Mutational analysis of an antibody Fv designed against a YraN family protein

The target is a YraN family protein from Oceanospirillum, possibly a single domain of it. The binding site runs from the end of a helix through a turn into a strand, and takes in a neighbouring strand, its charged loop and the end of a second helix.

Target sequence: MTSPTQKAGYKAEDEAESYLISHGLTALERNVHFKTGELDLIMQDRDTLVFVEVRYRKNKRFGSPAETVTRSKQEKLIRSALLYCQKNNITSPWRIDVVAINDNPNSVAREISWIPSAVTA

Starting Fv: VH: QVQLQQSGAELVRPGTSVKVSCKASGYEFEYYQMQWIKQRPGQGLEWIGVIAPGPARTDYNANFKGKATLTADKSSSIVYMQLSSLTSDDSAVYFCARDSHRGGNGLDYWGQGTTLTVSS VL: DVVMTQTPLSLPVSLGDQASISCSSSQSLSKNPPFNVLHWYLQKPGQSPKLLIYKISNRFSGVPDRFSGSGSGTYFTLKISRVEAEDLGVYFCSQRYLPLITFGGGTKLEIK

Structure prediction before any mutation:
Amino acid sequence: MTSPTQKAGYKAEDEAESYLISHGLTALERNVHFKTGELDLIMQDRDTLVFVEVRYRKNKRFGSPAETVTRSKQEKLIRSALLYCQKNNITSPWRIDVVAINDNPNSVAREISWIPSAVTA
Amino acid sequence: QVQLQQSGAELVRPGTSVKVSCKASGYEFEYYQMQWIKQRPGQGLEWIGVIAPGPARTDYNANFKGKATLTADKSSSIVYMQLSSLTSDDSAVYFCARDSHRGGNGLDYWGQGTTLTVSS
Amino acid sequence: DVVMTQTPLSLPVSLGDQASISCSSSQSLSKNPPFNVLHWYLQKPGQSPKLLIYKISNRFSGVPDRFSGSGSGTYFTLKISRVEAEDLGVYFCSQRYLPLITFGGGTKLEIK
């Protein structure tokens, strides 16, 4: 049985994936695990492989903007992306994007922010 | 039920333009991309291009740049393909096809096809 | 561009026979697996193509288990264990290097 927090995370990943597909990307894989961390979404944008970190905030009043990724998390994401590329013999360009989804408990509308190349080596 | 209903057959003169439509139903139109495919008699399938209907972003086969223009009307769930400067080489059946949601999974639903005949 | 070559061009069979259709690519698909994915379509007479097998070996919804796909690198095979009348038509392989799609020339499966 999936916990409420884990269920909200899966819904956010579905929404982020659908949002990116609507903007011209193709979904390839999800939730790929390495010792260095997990890659949430792996997408394709033309000739470029895109690793997507999905961030969810239920109530944005009480935290950092979902768009902000810590230096420690950035390093883990870069490490995991490099391992993925090595494992799959990727020679194409690649990047790491952030998709931030912010709920407002006083509204049914969700805010989706897509930040291409949010994490750079 | 996913359905893609294309506009009817066209008989046109060389040098003119034509606009073919593809009306989508049974799914969330703006969350799927739409491909267009050409099939000439006795020949195989040739990719024309793709449109992502959200931002109306398009990509084209180099052979169709300047020939085909893809647009979308999100409110009516219709994708359009305009073919310009028609020649007899443009005589073919044209299909719209929905891009499968995930994993590069191919084209899961196809329209019935629109036959275009360019005749002088 | 990647060239997809199908053999044979025509495959006459008797009902109940096993059938095998081959597709080869001018470039290996193993270097960038998410980019270079092979699919199979069936176009029955008078109909539009329909997705049959995606990503080499996965049957699309509603496709009977007598259809199987396999292969790697530059060579791929579609097999039908027992041909039925509803299986007749033209089979196309396709490769996808996003956003580009290229198709094989087709194999006509027909009754002897």

Numbering is sequential along each chain and follows no antibody scheme. Binder residues are labelled VH or VL, and unlabelled residues belong to the target. All structures are predicted, and effects on binding are computed from their interfaces rather than measured.

In the starting model, VH CDR-H1 and CDR-H3 meet the helix around Glu17, Ser18 and Ile21, while CDR-H2 spans His23, Gly24, Asp45 and Arg46. VL covers the adjacent surface around Leu28, Gln44 and Ile90. Each candidate is built on and compared with the running best, initially this design.

Candidate 1, with tryptophan in place of VH Arg57 and leucine in place of VL Phe35, ranks far worse. The arginine lies against Gly24 and Arg46 and forms a salt bridge with Asp45, while the phenylalanine rests on Gln44. No reliable complex is obtained for the variant. Losing the charge pair or shrinking the aromatic side chain could each be responsible.

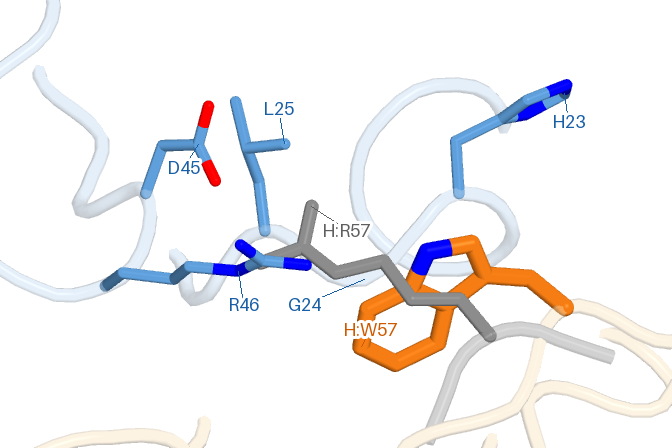
Tryptophan in place of VH Arg57 near Gly24, Asp45 and Arg46, with the old side chain gray, the new one orange and target residues blue. Throughout, dashed lines are the polar contacts of just the one model drawn; the discussion ignores those that don't recur across predictions.

Candidate 2 has tryptophan in place of VH Arg57 and tyrosines in place of VH Thr58 and VH Asp59. It is predicted to impair binding severely. The threonine only grazes Arg46, but the aspartate forms a salt bridge with it, so CDR-H2 gives up both charge pairs. The variant cannot be placed with confidence, suggesting that consecutive aromatics are a poor match for this charged loop.

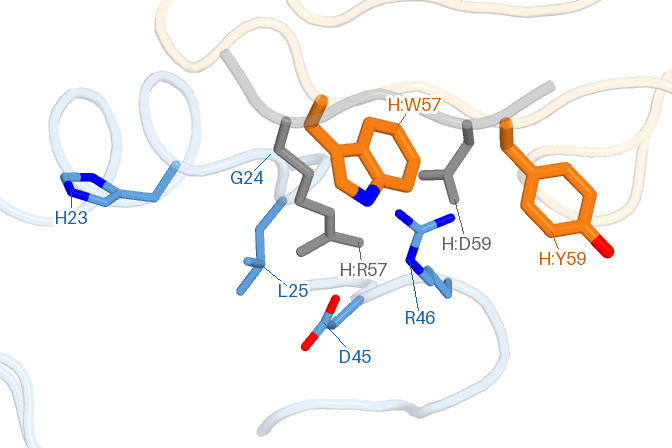
Tryptophan in place of VH Arg57 and tyrosine in place of VH Asp59, beside Asp45 and Arg46.

Candidate 3, with tryptophan in place of VL Leu98 and alanine in place of VL Pro99, ranks about the same and is not retained. The leucine contacts Thr26 and Gln44. The larger tryptophan leaves Thr26, spreads over Gln44, Arg46, Asp47 and Ser92, and hydrogen-bonds to Gln44 through its backbone. VL Phe35 also reaches Ile90. Alanine loses most of the proline's contact with Arg46, which may offset these gains.

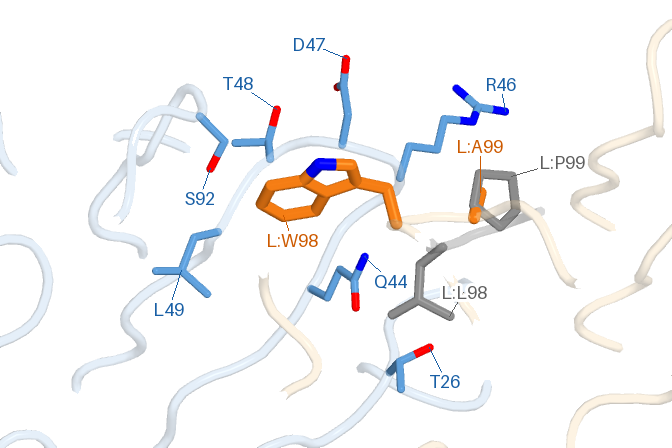
Tryptophan in place of VL Leu98 and alanine in place of VL Pro99, with Thr26, Gln44, Arg46 and Asp47.

Candidate 4 carries tyrosine in place of VH Glu30 and phenylalanine in place of VH Gln33, and is expected to reduce affinity sharply. The glutamate merely brushes Ser22, whereas the glutamine sits against Gly24 and hydrogen-bonds to the backbone of Ile21 and Leu25. Phenylalanine's ring cannot make those bonds. This is a plausible cause, although the mutations come together and the new binding geometry is uncertain.

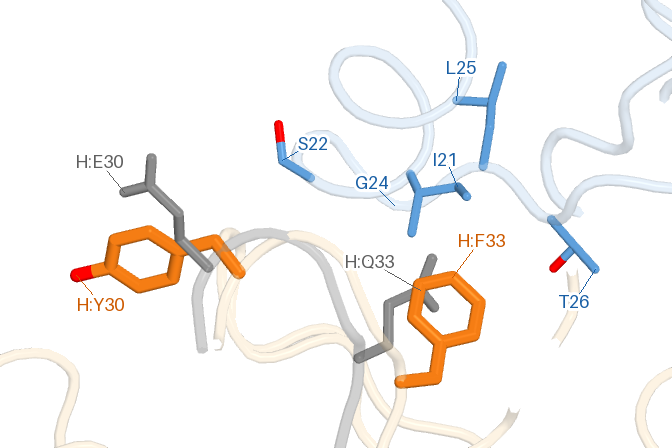
Phenylalanine in place of VH Gln33 and tyrosine in place of VH Glu30, near Ile21, Ser22 and Leu25.

Candidate 5, with serine in place of VH Gln33 and phenylalanine in place of VH Gly103, ranks far lower. It yields no dependable model of the complex. Serine is polar but may be too short to reach the backbone of Ile21 and Leu25. The glycine makes only marginal contact with Ala27, yet a ring there could crowd the interface or distort CDR-H3.

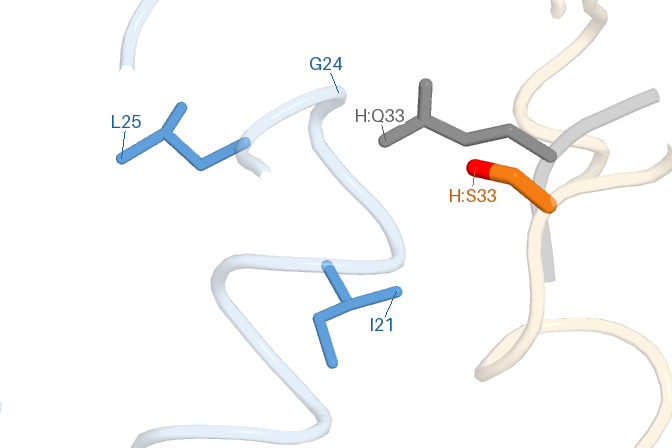
Serine in place of VH Gln33, with Ile21, Gly24 and Leu25.

Candidate 6 has valine in place of VH Pro55 and isoleucine in place of VL Pro33. It ranks better and becomes the running best. Valine keeps the contact with His23 and adds a backbone-to-backbone hydrogen bond with Ser22, consistent with its having the amide hydrogen that proline lacks. The VL position stays peripheral, brushing Gln44 instead of Asn88. Elsewhere, VH His101 gains a hydrogen bond to Ser18 and VL Phe35 meets Glu29. The new backbone bond may explain the gain, but neither mutation is tested alone.

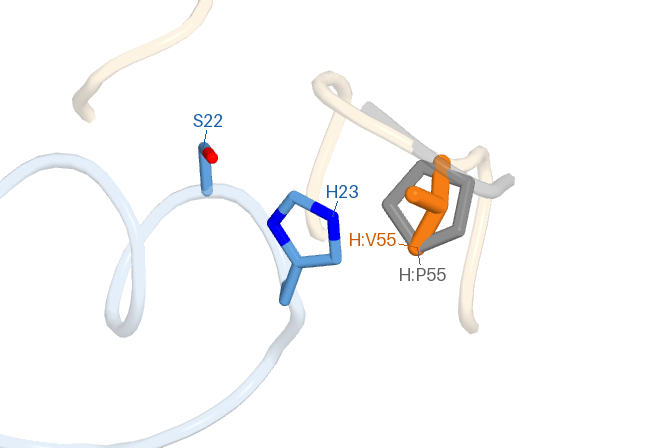
Valine in place of VH Pro55, beside Ser22 and His23.

Candidate 7, with tyrosine in place of VH Glu30 and threonine in place of VL Ile33, is predicted to be tolerated without benefit, so the running best stands. Tyrosine lies more fully against Ser22, threonine makes no persistent contact, and VH Arg102 loses its packing against Ala27. Both mutated positions appear permissive, which points to the loss of VH Gln33 as the likelier problem in candidate 4.

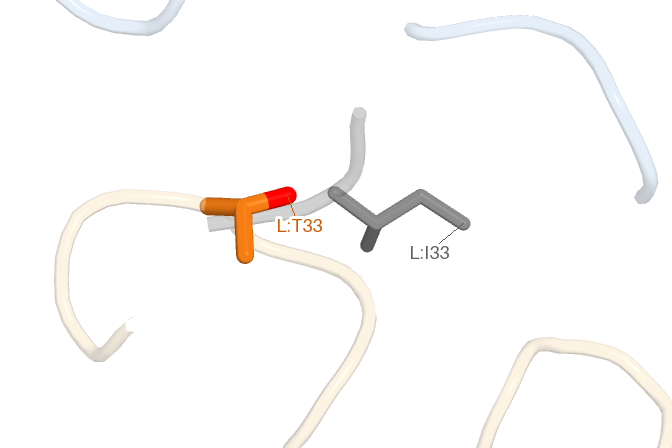
Threonine in place of VL Ile33, with the old binder overlaid on the new pose and no target residue near enough to draw.

Candidate 8 combines serine in place of VH Gly54, glutamine in place of VH Arg102 and leucine in place of VH Gly103. It ranks worse. The arginine forms a salt bridge with Glu17 and hydrogen bonds with the backbone of Ala27 and Leu28, whereas neither glutamine nor leucine engages the target consistently. Serine touches Ser22 but lacks the glycine's backbone bond to it. The VH His101 bond to Ser18 and the VL Phe35 contact with Glu29 also disappear, although the VH Thr58 backbone gains a bond to Arg46. A loosened CDR-H3 probably contributes to the decline.

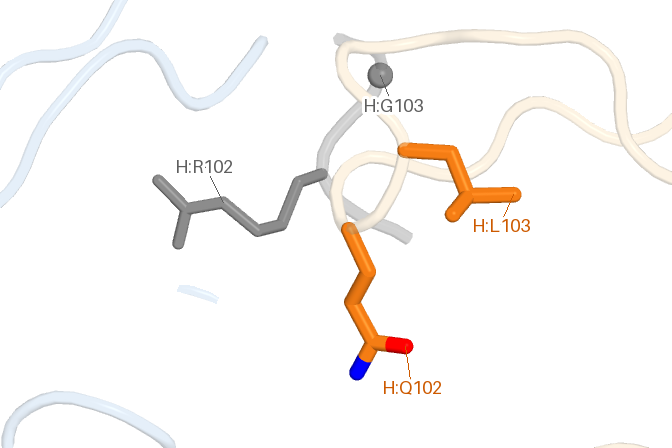
Glutamine in place of VH Arg102 and leucine in place of VH Gly103, with the old binder overlaid on the new pose and no target residue within drawing range.

Candidate 9 has leucine in place of VH Tyr31, asparagine in place of VH Arg57 and valine in place of VL Leu98. The combination is predicted to be highly damaging. In the running best, the tyrosine covers Ser18 and Ser22, the arginine pairs with Asp45, and the leucine contacts Thr26 and Gln44. Every replacement is smaller, and the resulting pose is unreliable. Loss of the salt bridge is a suspect shared with candidates 1 and 2.

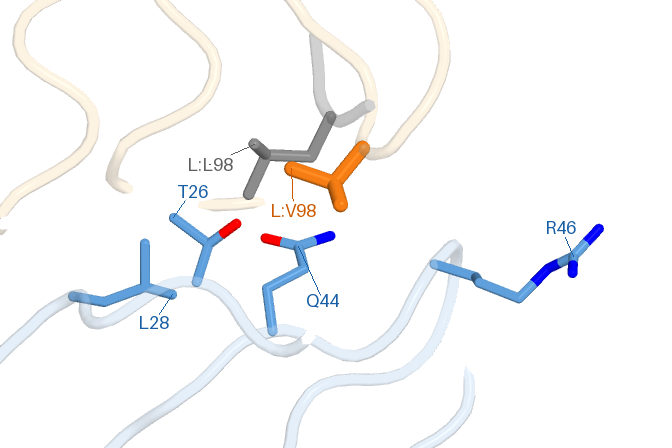
Valine in place of VL Leu98, with Thr26, Leu28, Gln44 and Arg46.

Candidate 10, with leucine in place of VH Val55, proline in place of VH Asp59 and tyrosine in place of VL Ile33, ranks far worse. Its contacts cannot be assigned reliably. Proline removes the charge that pairs with Arg46 and may strain the backbone, though added bulk near His23 or in CDR-L1 could also matter.

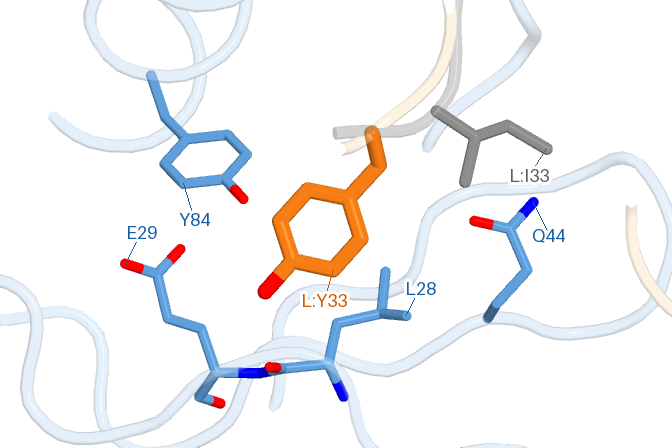
Tyrosine in place of VL Ile33, overlaid on the earlier design's pose near Leu28, Glu29, Gln44 and Tyr84.

Candidate 11 carries proline in place of VH Tyr31, isoleucine in place of VH Val55 and histidine in place of VH Asp59. A large reduction in affinity is expected. Histidine cannot supply a negative charge to Arg46, and proline removes the ring over Ser18 and Ser22 while constraining CDR-H1. Without a trustworthy pose, these effects cannot be separated from that of the larger side chain beside His23.

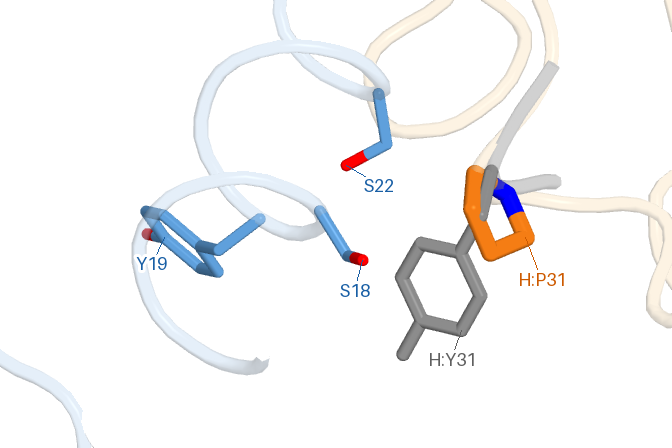
Proline in place of VH Tyr31, near Ser18, Tyr19 and Ser22.

Candidate 12 has lysine in place of VH Tyr31, leucine in place of VH Gly54 and valine in place of VL Pro99. It is predicted to improve binding and becomes the running best. Leucine trades the glycine's backbone bond to Ser22 for packing against that residue, and valine rests on Arg46, which the proline no longer contacts steadily. Lysine only skims the helix that tyrosine covers. The VH Thr58 backbone bonds to Arg46 and VL Leu98 reaches Asp47, while VH His101 loses its bond to Ser18 and VH Arg102 its packing on Ala27 and bond to Leu28. A closer fit around Ser22 and Arg46 may outweigh these losses, but the credit belongs to the set.

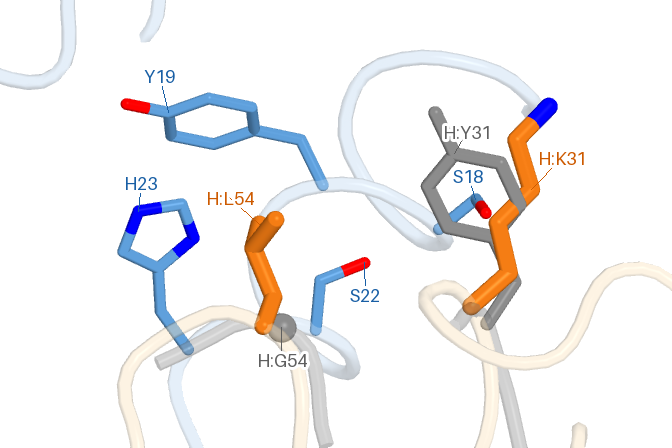
Lysine in place of VH Tyr31 and leucine in place of VH Gly54, with Ser18, Tyr19, Ser22 and His23.

Candidate 13, with glutamate in place of VH His101 and glutamine in place of VL Val37, ranks level with the running best and is not carried forward. The histidine's packing against Ser18 gives way to a glancing contact with Ile21. Glutamine just reaches Ala27 and Leu28, where valine makes no stable contact, and VH Arg102 gains a backbone bond to Ala27. These small changes appear to cancel.

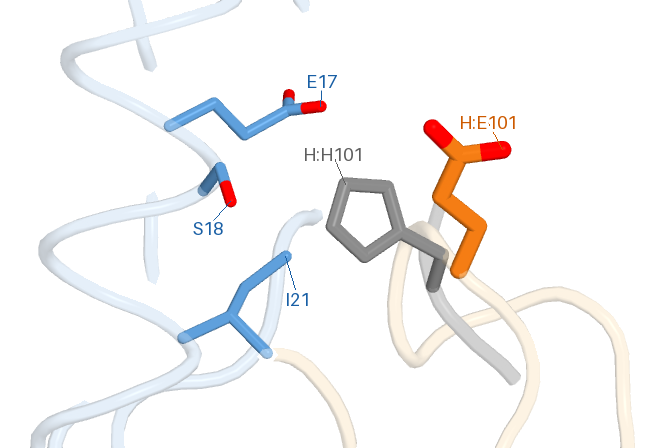
Glutamate in place of VH His101, near Glu17, Ser18 and Ile21.

Candidate 14 has asparagine in place of VL Lys31 and lysine in place of VL Asn32. The swap is predicted to be neutral and is not kept. The original residues lightly touch the region around Asn88 and Asn89, and their replacements graze only Asn88, while VL Ile33 gains contact with Ile90. This edge of the interface seems indifferent to the order of the two polar side chains.

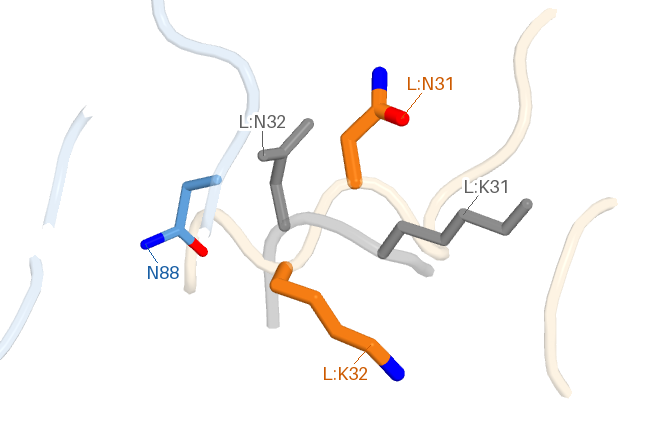
Lysine in place of VL Asn32 and asparagine in place of VL Lys31 near Asn88, with the old binder overlaid on the new pose.

Candidate 15, with valine in place of VH Arg57, alanine in place of VH Gly103 and glycine in place of VL Asn32, ranks far lower. No convincing complex emerges. Of the replaced residues, only the arginine makes substantial contacts, and valine has neither its reach nor its charge for Asp45. That loss is the likeliest explanation, although either glycine exchange could alter a loop's shape.

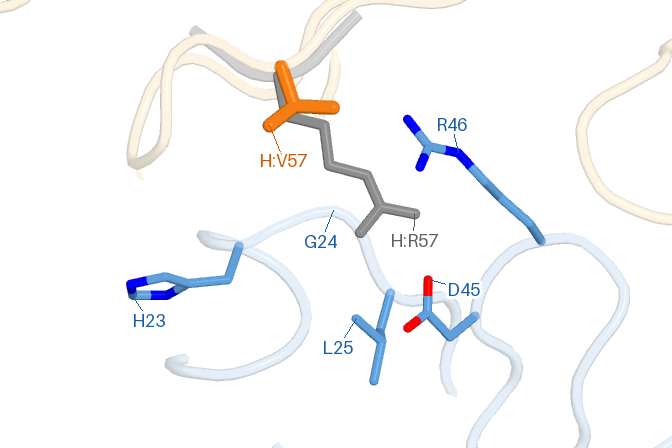
Valine in place of VH Arg57, overlaid on the earlier design's pose near Gly24, Asp45 and Arg46.

The best design overall is candidate 12, which ranks far better than the start and has a confidently predicted interface. Its new residues are VH Lys31, VH Leu54, VH Val55, VL Ile33 and VL Val99.

Final Fv: VH: QVQLQQSGAELVRPGTSVKVSCKASGYEFEKYQMQWIKQRPGQGLEWIGVIAPLVARTDYNANFKGKATLTADKSSSIVYMQLSSLTSDDSAVYFCARDSHRGGNGLDYWGQGTTLTVSS VL: DVVMTQTPLSLPVSLGDQASISCSSSQSLSKNIPFNVLHWYLQKPGQSPKLLIYKISNRFSGVPDRFSGSGSGTYFTLKISRVEAEDLGVYFCSQRYLVLITFGGGTKLEIK

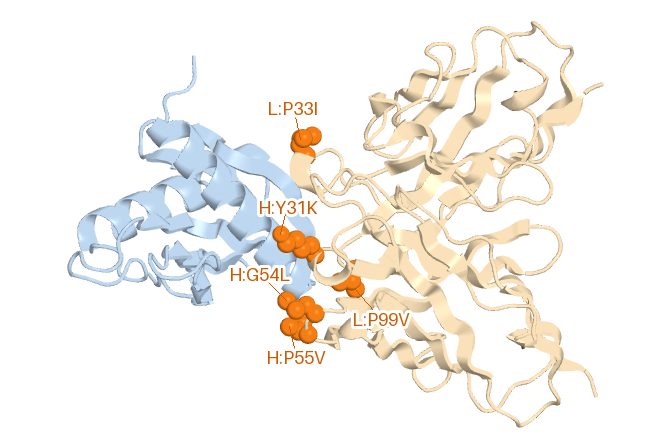
The final complex, with the target pale blue, the binder pale orange and side chains that differ from the start as orange spheres.

The predictions favor a binder that matches this target's charges and exposed backbone. That means arginine at VH 57 for Asp45, aspartate at VH 59 for Arg46, arginine at VH 102 for Asp14 and Glu17, and glutamine at VH 33 for the backbone of Ile21 and Leu25. VH Gly104 adds a backbone bond to Ala27. Around these polar contacts, the favored side chains are nonpolar: VH Leu54 and VH Val55 on Ser22 and His23, VL Val99 on Arg46, and VL Pro34 and VL Phe35 over the patch formed by Leu28, Leu49, Tyr84 and Ile90. VH 30, VH 101 and VL 31 to 33 accept some variation, and a larger residue at VL 98 brings no evident advantage.

The changes to avoid are those that remove the polar anchors. Every candidate lacking VH Gln33, VH Arg57 or VH Asp59 ranks far worse, and the one lacking VH Arg102 ranks worse. Replacing VH Gly103 also accompanies only losses, though always alongside the removal of an anchor. Because no mutation is examined alone, these preferences are inferred from the modelled contacts and from patterns across candidates.